A glutamate on an early helix of the target, a type II toxin-antitoxin system RelE/ParE family toxin from Sphingomonadales, marked the site studied here. It lay between an exposed strand and a hydrophobic patch bordered by further acidic residues.

The target sequence was: MTLRFAPEAEQDLLAIAEFIGEDNPDRAADYIEEIIGFCTELEDRPLAYRLRHEWGQAVRAARYGSYLVIYECPDDAVLILRILRGRRDVGSILRDT

The starting minibinder, of 86 residues, was: MSREERKRRRAERLDARKDRALREFSEAADRGASEREVKRFKRRLLRLWIRLVRVARGLPNFPVSHGLLEAVANVSRRAEARRRAR

Predicted structure:
């Protein structure tokens, strides 16, 4: 199983790092590491979270703290599509992506 | 040297440091780096990445390569697998 990040997910992580790290860059790096670690755990259990048909044919979502990790499992990969704060309109965001 | 040229050189140095740090992490993982060592490498790489992107944001035509997050995850998984095999 291979873990991959879409370009939009990388940009999401950078935005999170900027939000957290305005006054504390070390804390930002630590938190991004925590999210990446959570994503690597999805490789062990890629189907642990149910399909969210309202957002896409093969889309799943896993929560880490205030953030929702939106992903798919094409073939033998875990593809992280977005990492979004909760309460955002995920369907609208994914259609614009 | 102009302001843009100074920023470009800074971004180039950060990018080179990032590449070197990733190589060092990969080598340490192959030798069975401990969880503590892995955490230190990950933190160092992510700090470099965040700084690089911030500096590069103000530069025209400085592409920051994709794949660091994937590489960090993959090297971390390799180190874990090496420790479990022992």
């Amino acid at each position: 199983m291979t873990l991959r990040f879409a370009p939009e997910a990388e940009q999401d992580l950078l935005a999170i790092a900027e939000f957290i790290g305005e006054d504390n860059p070390d804390r930002a790096a630590d938190y991004i590491e925590e999210i990446i670690g959570f994503c690597t755990e999805l490789e062990d259990r890629p189907l642990a979270y149910r399909l969210r048909h309202e957002w896409g044919q093969a889309v799943r979502a896993a929560r880490y703290g205030s953030y929702l990790v939106i992903y798919e499992c094409p073939d033998d990969a875990v593809l992280i599509l977005r990492i979004l704060r909760g309460r955002r309109d995920v369907g609208s965001i994914l259609r614009d992506t | 040297m102009s302001r843009e040229e100074r920023k470009r050189r800074r971004a180039e140095r950060l990018d080179a440091r990032k590449d070197r740090a990733l190589r060092e992490f990969s080598e340490a993982a192959d030798r069975g780096a401990s969880e503590r060592e892995v955490k230190r490498f990950k933190r160092r790489l992510l700090r470099l990445w965040i700084r690089l992107v911030r500096v590069a944001r103000g530069l025209p035509n400085f592409p920051v390569s994709h794949g660091l997050l994937e590489a960090v995850a993959n090297v971390s998984r390799r180190a874990e697998a090496r420790r479990r095999a022992r």

All structures and effects on binding were computed, so they are plausible estimates and not measurements.

That glutamate, Glu10, met the loop leading into the binder's third helix. The binder's second helix lay across the hydrophobic patch, while its third ran past the target's strand. Each design was made by editing the parent sequence, the best binder up to that point, and was compared with it.

The first design had tryptophan in place of Ala73, a third-helix residue that only grazed target Leu3, Ile36 and Thr40. The predicted verdict was an impaired binder. The indole rested against target Leu3, Thr40 and Glu43, but binder Arg77 lost its packing with Glu43, as did binder Lys42 with target Glu33. The large ring probably gained its contacts by disturbing the fit elsewhere.

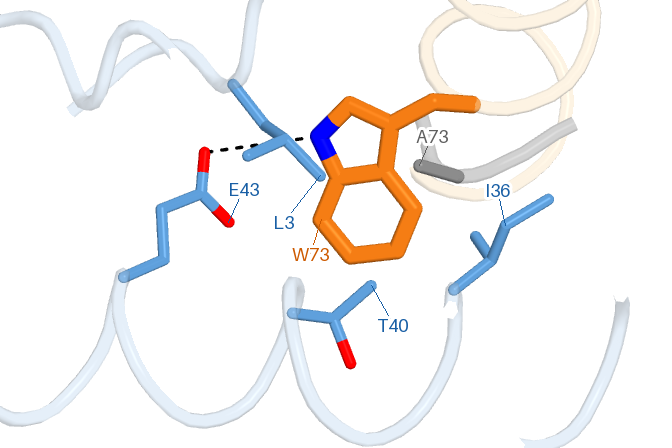
Tryptophan in place of Ala73 near target Leu3, Ile36, Thr40 and Glu43, with the old side chain gray, the new one orange and the target's residues blue. The close-ups each come from a single predicted structure, whose polar contacts are dashed; only those that persist from model to model count as bonds in the text.

Asparagine was tried in place of both Leu46 and His66. The leucine, on the second helix, had touched target Ala29, Ile32, Glu33 and Ile36; the loop histidine had touched target Pro7 and hydrogen-bonded to Glu10. Together the edits compromised the computed affinity. Asn46 retained only Ala29, Asn66 merely leaned on Glu10, and the backbone of binder Gly67 lost its bond to that glutamate. Reduced hydrophobic burial and lost hydrogen bonds could each have contributed.

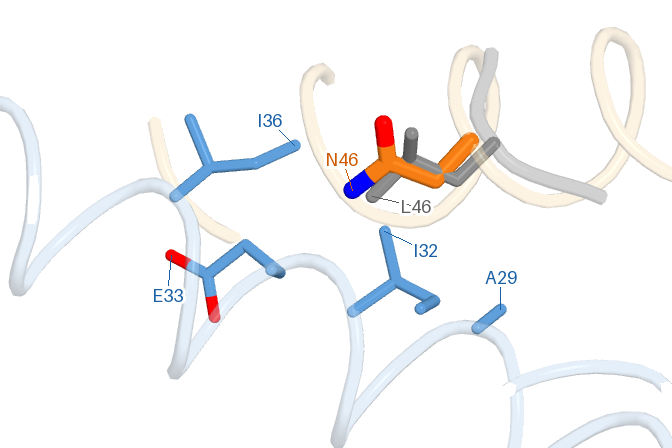
Asparagine in place of Leu46, with target Ala29, Ile32, Glu33 and Ile36.

Glutamine in place of Arg47 altered a second-helix residue that formed a salt bridge with target Asp26. The edit hardly moved predicted binding. Glutamine hydrogen-bonded to the same aspartate, and binder Arg77 gained a salt bridge with target Asp44. A neutral polar contact apparently sufficed, though the edit was not kept.

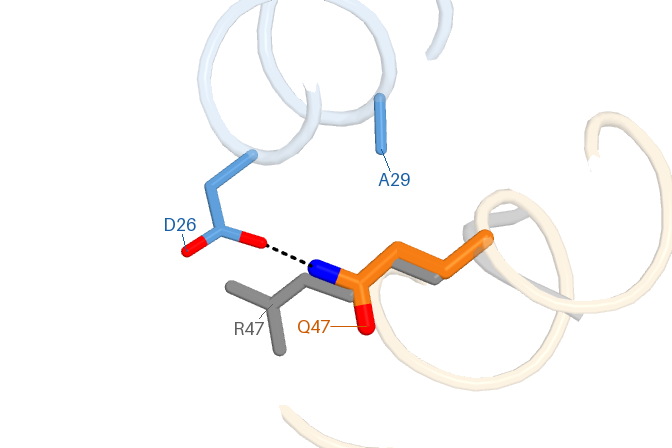
Glutamine in place of Arg47, with target Asp26 and Ala29.

The next design had tryptophan in place of Glu70, which lay on the third helix against target Arg4 and hydrogen-bonded to the backbone of target Phe5. Introducing it decreased the modelled affinity. Tryptophan still touched Arg4 but bonded to the backbone of target Leu3 instead, and binder Arg77 lost its packing with target Glu43. The strand edge may have accommodated so bulky a residue poorly.

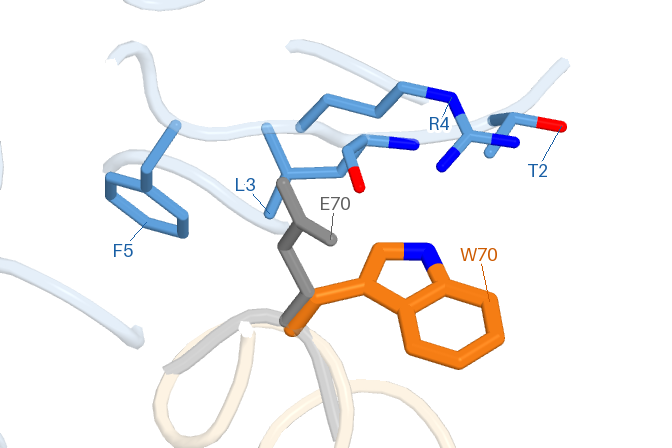
Tryptophan in place of Glu70, with target Thr2, Leu3, Arg4 and Phe5.

Threonine in place of Glu70 changed the same partner of target Arg4 and Phe5. The prediction was an improved binder, and this design became the parent sequence. Threonine preserved both contacts. Nearby, the backbones of binder Leu68 and Leu69 gained hydrogen bonds to target Glu10 and binder Trp49 came against it, although binder His66 lost its bond. A shorter side chain plausibly let the start of the helix settle over the carboxylate, where free backbone NH groups suit a negative charge.

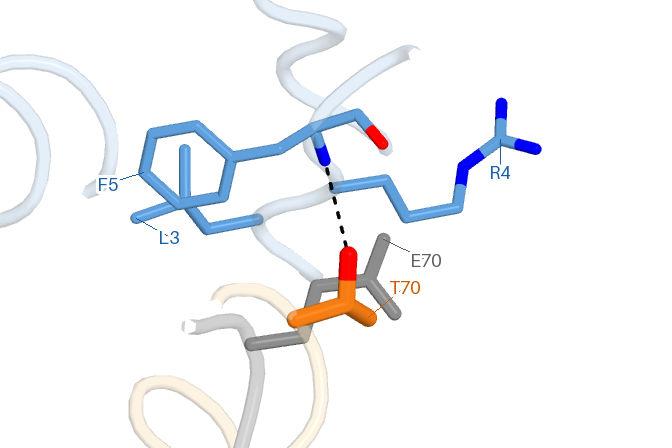
Threonine in place of Glu70, with target Leu3, Arg4 and Phe5.

Glutamate in place of Arg77 reversed the charge of a third-helix residue paired with target Glu43. Predicted affinity was conserved, and the parent sequence stayed as it was. The new carboxylate sat close to Glu43, and binder Lys42 lost its salt bridge with target Glu33. These contacts did not explain the tolerance, though solvent may have screened the repulsion.

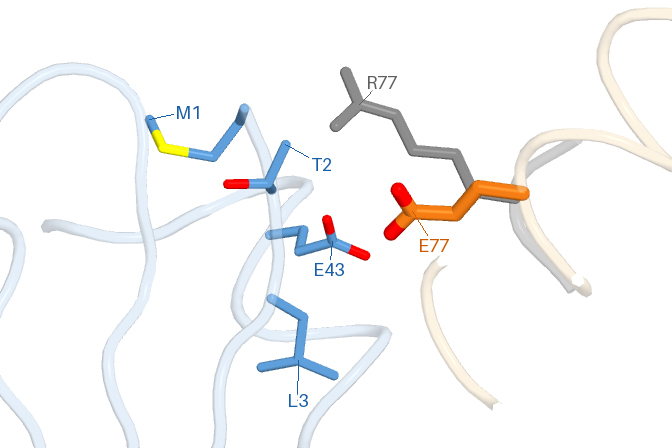
Glutamate in place of Arg77, with target Met1, Thr2, Leu3 and Glu43.

Serine in place of Arg57 was combined with arginine in place of Leu69. The loop arginine had formed a salt bridge with target Glu18, while the third-helix leucine had nestled among target Phe5, Glu10 and Leu13. The pair severely impaired computed binding. No reliable arrangement of the complex emerged, so new contacts could not be assigned. Forcing a long, charged side chain into a largely hydrophobic recess was a likely cause, but its effect could not be separated from that of removing the salt bridge.

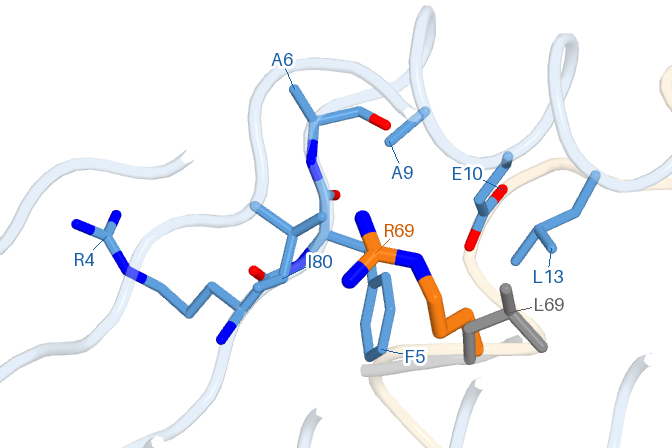
Arginine in place of Leu69, laid onto the earlier design's pose, with target residues including Phe5, Glu10 and Leu13.

Another design carried glycine in place of Val53, a second-helix contact of target Leu14, and aspartate in place of Thr70, the partner of target Arg4 and Phe5. These edits left expected affinity about the same and were not retained. Glycine made no lasting contact, while aspartate exchanged the bond to Phe5 for a salt bridge with Arg4. A gain may have offset a loss, or both edits may have mattered little.

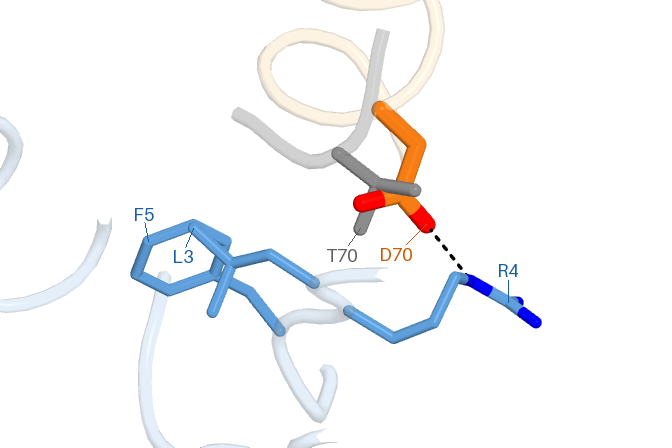
Aspartate in place of Thr70, with target Leu3, Arg4 and Phe5.

Tyrosine in place of Trp49 changed the second-helix ring that covered target Glu10 and Leu14. The computed verdict was a weaker binder. Tyrosine kept both contacts and even added a hydrogen bond to Glu10, so the contacts alone did not account for the decline. The broader indole perhaps buried this surface more completely.

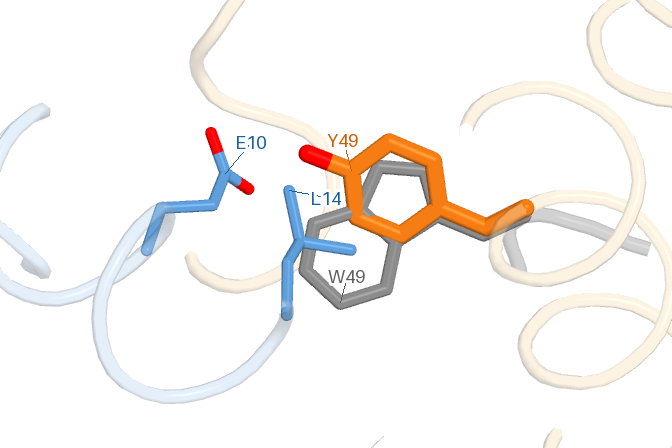
Tyrosine in place of Trp49, with target Glu10 and Leu14.

Glycine in place of Ile50 and tryptophan in place of Val53 shifted bulk along the second helix. The isoleucine had covered target Ala17, Ala28 and Ala29, and the valine target Leu14. The resulting affinity was predicted to be lower. Trp53 reached target Leu14, Ala15 and Glu18, but Gly50 only brushed Leu14. Uncovering the alanines and putting flexible glycine in a helix were plausible costs, although the tryptophan could also have contributed.

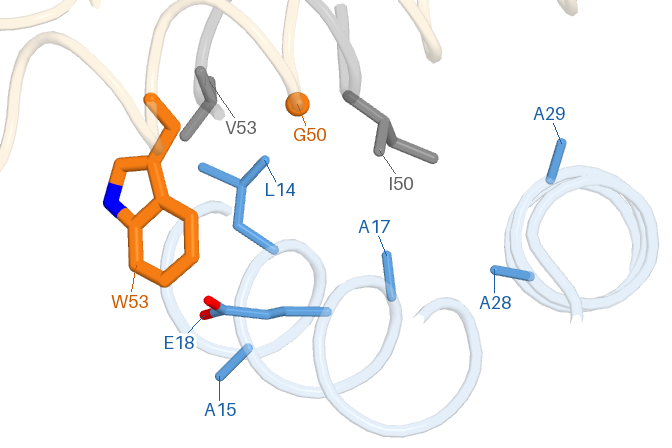
Tryptophan in place of Val53 and glycine in place of Ile50, with target Leu14, Ala15, Ala17, Glu18, Ala28 and Ala29.

Arginine was tried in place of Leu46, which in this parent sequence touched target Ile32, Glu33 and Ile36. The edit greatly impaired modelled binding. Arginine kept Glu33 and Ile36 but lost Ile32, and it formed no salt bridge; binder Lys42 also ceased to pack against Glu33. Despite the acid nearby, this position seemed to need a hydrocarbon, presumably because partly burying an unpaired charge is costly.

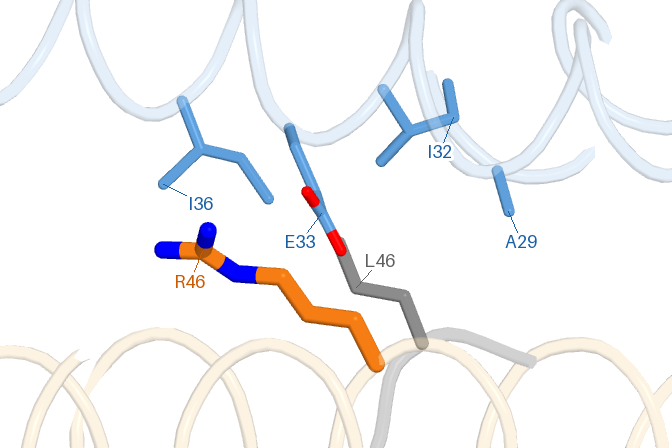
Arginine in place of Leu46, with target Ala29, Ile32, Glu33 and Ile36.

One helical turn away came arginine in place of Lys42, which lay against target Glu33 and formed a salt bridge with it. Introducing this edit increased predicted affinity, and it was carried forward. Arginine maintained both interactions, and binder Arg43 now also packed and paired with Glu33. The broad guanidinium group may have helped organize the basic residues around this acid.

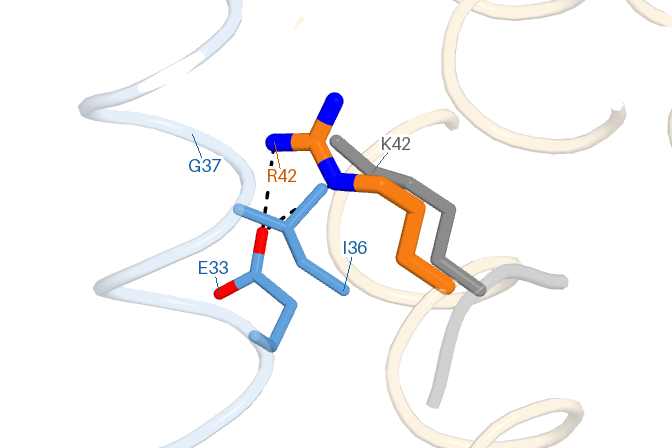
Arginine in place of Lys42, with target Glu33, Ile36 and Gly37.

The following design had methionine in place of Ile50, then in contact with target Ala17 and Ala29. It was predicted to be a poorer binder. Methionine touched the same alanines, leaving no obvious explanation. A rigid, branched side chain may have fitted this shallow surface at less cost in flexibility.

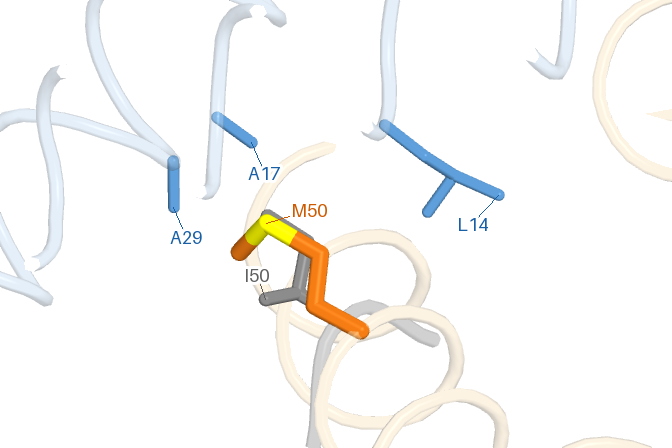
Methionine in place of Ile50, with target Leu14, Ala17 and Ala29.

Tyrosine in place of Gly67 added a side chain where the loop's backbone hydrogen-bonded to target Glu10. The computed affinity was compromised. The bond disappeared, and tyrosine made only glancing contact with the glutamate. Glycine probably allowed a backbone conformation that the larger residue could not readily adopt.

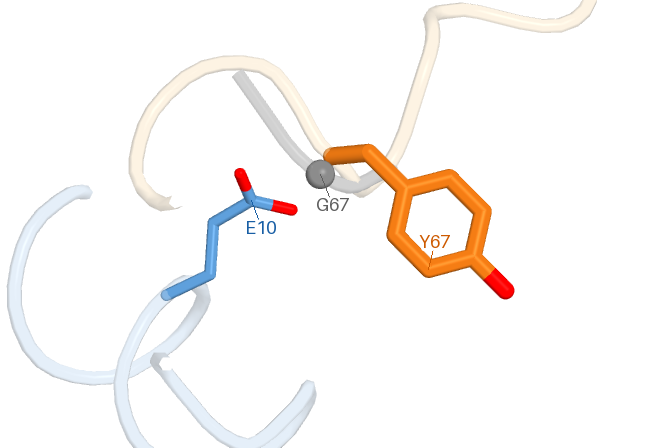
Tyrosine in place of Gly67, with target Glu10.

Alanine in place of Leu69 was paired with lysine in place of Arg77. The leucine had touched target Phe5, Glu10 and Leu13; the arginine had bridged to target Glu43 and Asp44 and bonded to the backbone of target Thr40. The pair improved predicted binding, and both edits entered the parent sequence. Alanine gave up Leu13 but kept the other contacts, including the backbone bond to Glu10, while lysine packed and paired with Glu43. Target Ile36 gained contact with binder Val72 and lost it with binder Leu46. The third helix may have seated itself better, but neither edit could be credited alone.

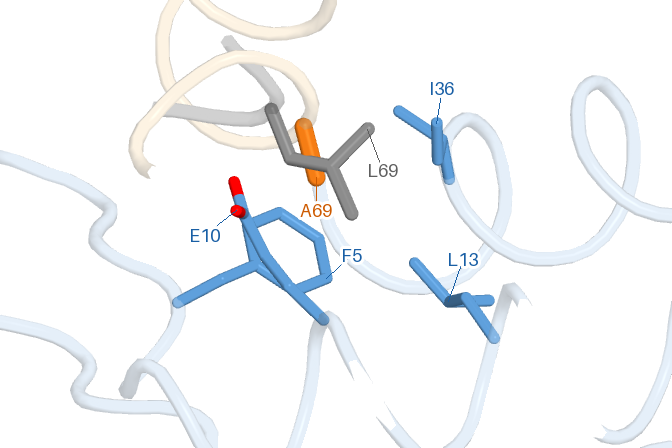
Alanine in place of Leu69, with target Phe5, Glu10, Leu13 and Ile36.

Isoleucine was then put in place of Leu46, whose packing had narrowed to target Glu33. This left modelled affinity essentially unchanged, and leucine was retained. Isoleucine additionally reached target Ala29, Ile32 and Ile36, but binder Val72 lost Ile36 and binder Lys77 lost its salt bridge with target Glu43. Either branched hydrocarbon seemed acceptable, with local gains perhaps balanced elsewhere.

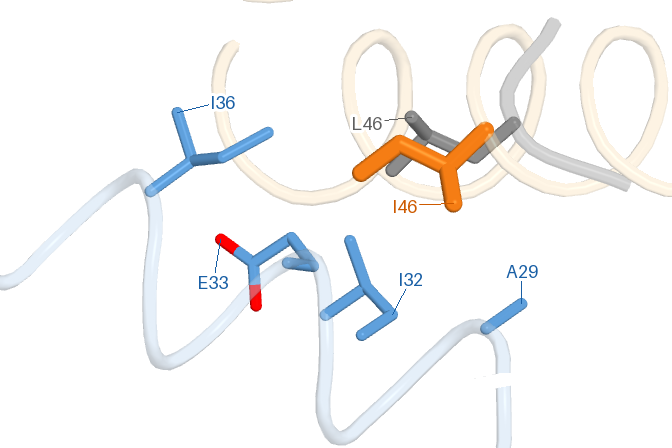
Isoleucine in place of Leu46, with target Ala29, Ile32, Glu33 and Ile36.

Lysine in place of Arg43, the second-helix partner of target Asp30, came with glycine in place of Asn61, a loop residue without a persistent target contact. The predicted verdict was an equivalent binder, and neither edit was kept. Lysine preserved the salt bridge and glycine remained unengaged, suggesting that either positive side chain could serve opposite Asp30.

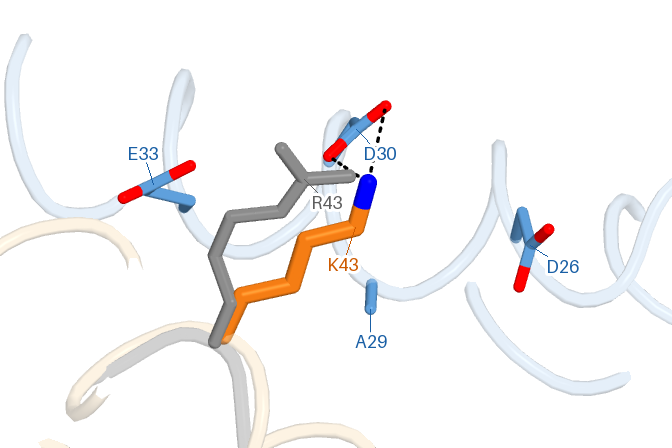
Lysine in place of Arg43, with target Asp26, Ala29, Asp30 and Glu33.

Tyrosine was tried in place of Leu68, at the start of the third helix, which engaged target Glu10 through its backbone. The expected affinity was sharply reduced. That bond survived and binder His66 gained contact with target Gln11, but binder Leu46 lost target Glu33, and binder Ile50 lost target Ala28 and Ala29. The ring may have disturbed the binder's own packing and so displaced the second helix.

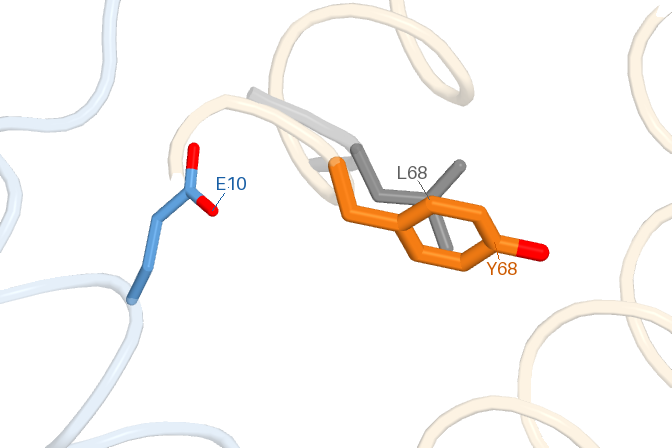
Tyrosine in place of Leu68, with target Glu10.

The best design overall carried arginine in place of Lys42, alanine in place of Leu69, threonine in place of Glu70 and lysine in place of Arg77. It was predicted to bind far better than the starting minibinder, and its interface was modelled with confidence.

Its sequence was: MSREERKRRRAERLDARKDRALREFSEAADRGASEREVKRFRRRLLRLWIRLVRVARGLPNFPVSHGLATAVANVSKRAEARRRAR

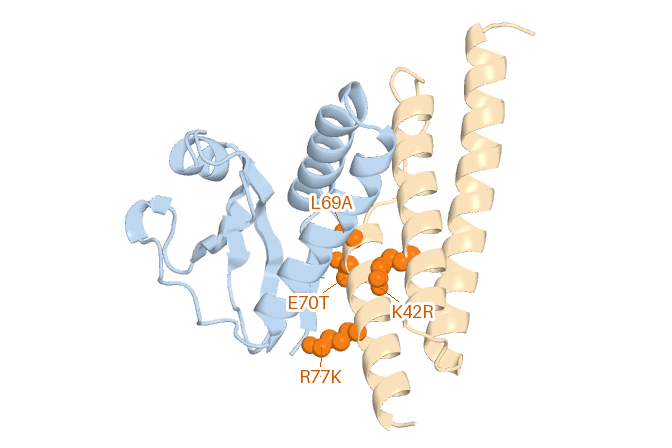
The whole final complex, with the target pale blue, the binder pale orange and the side chains that differ from the start shown as orange spheres.

Taken together, the predictions favored a binder that held target Glu10 with the backbone of residues 67 to 69, keeping Gly67 and Leu68, and offered a short polar residue such as Thr70 to the strand at target Arg4 and Phe5. Binder Ala69 was favored in company with Lys77, although a positive charge at position 77 appeared dispensable. Over the hydrophobic patch, the preferred binder residues were Trp49 against target Leu14, Ile50 over the target's alanines, and leucine or isoleucine at position 46. Basic side chains suited the acidic border, most clearly binder Arg42 opposite target Glu33.

The predictions disfavored arginine at binder position 46, tyrosine at 49, methionine at 50, and large aromatic rings at 67, 68, 70 and 73. Asparagine at 46, glycine at 50 and arginine at 69 were also suspect, though each was seen only alongside another edit.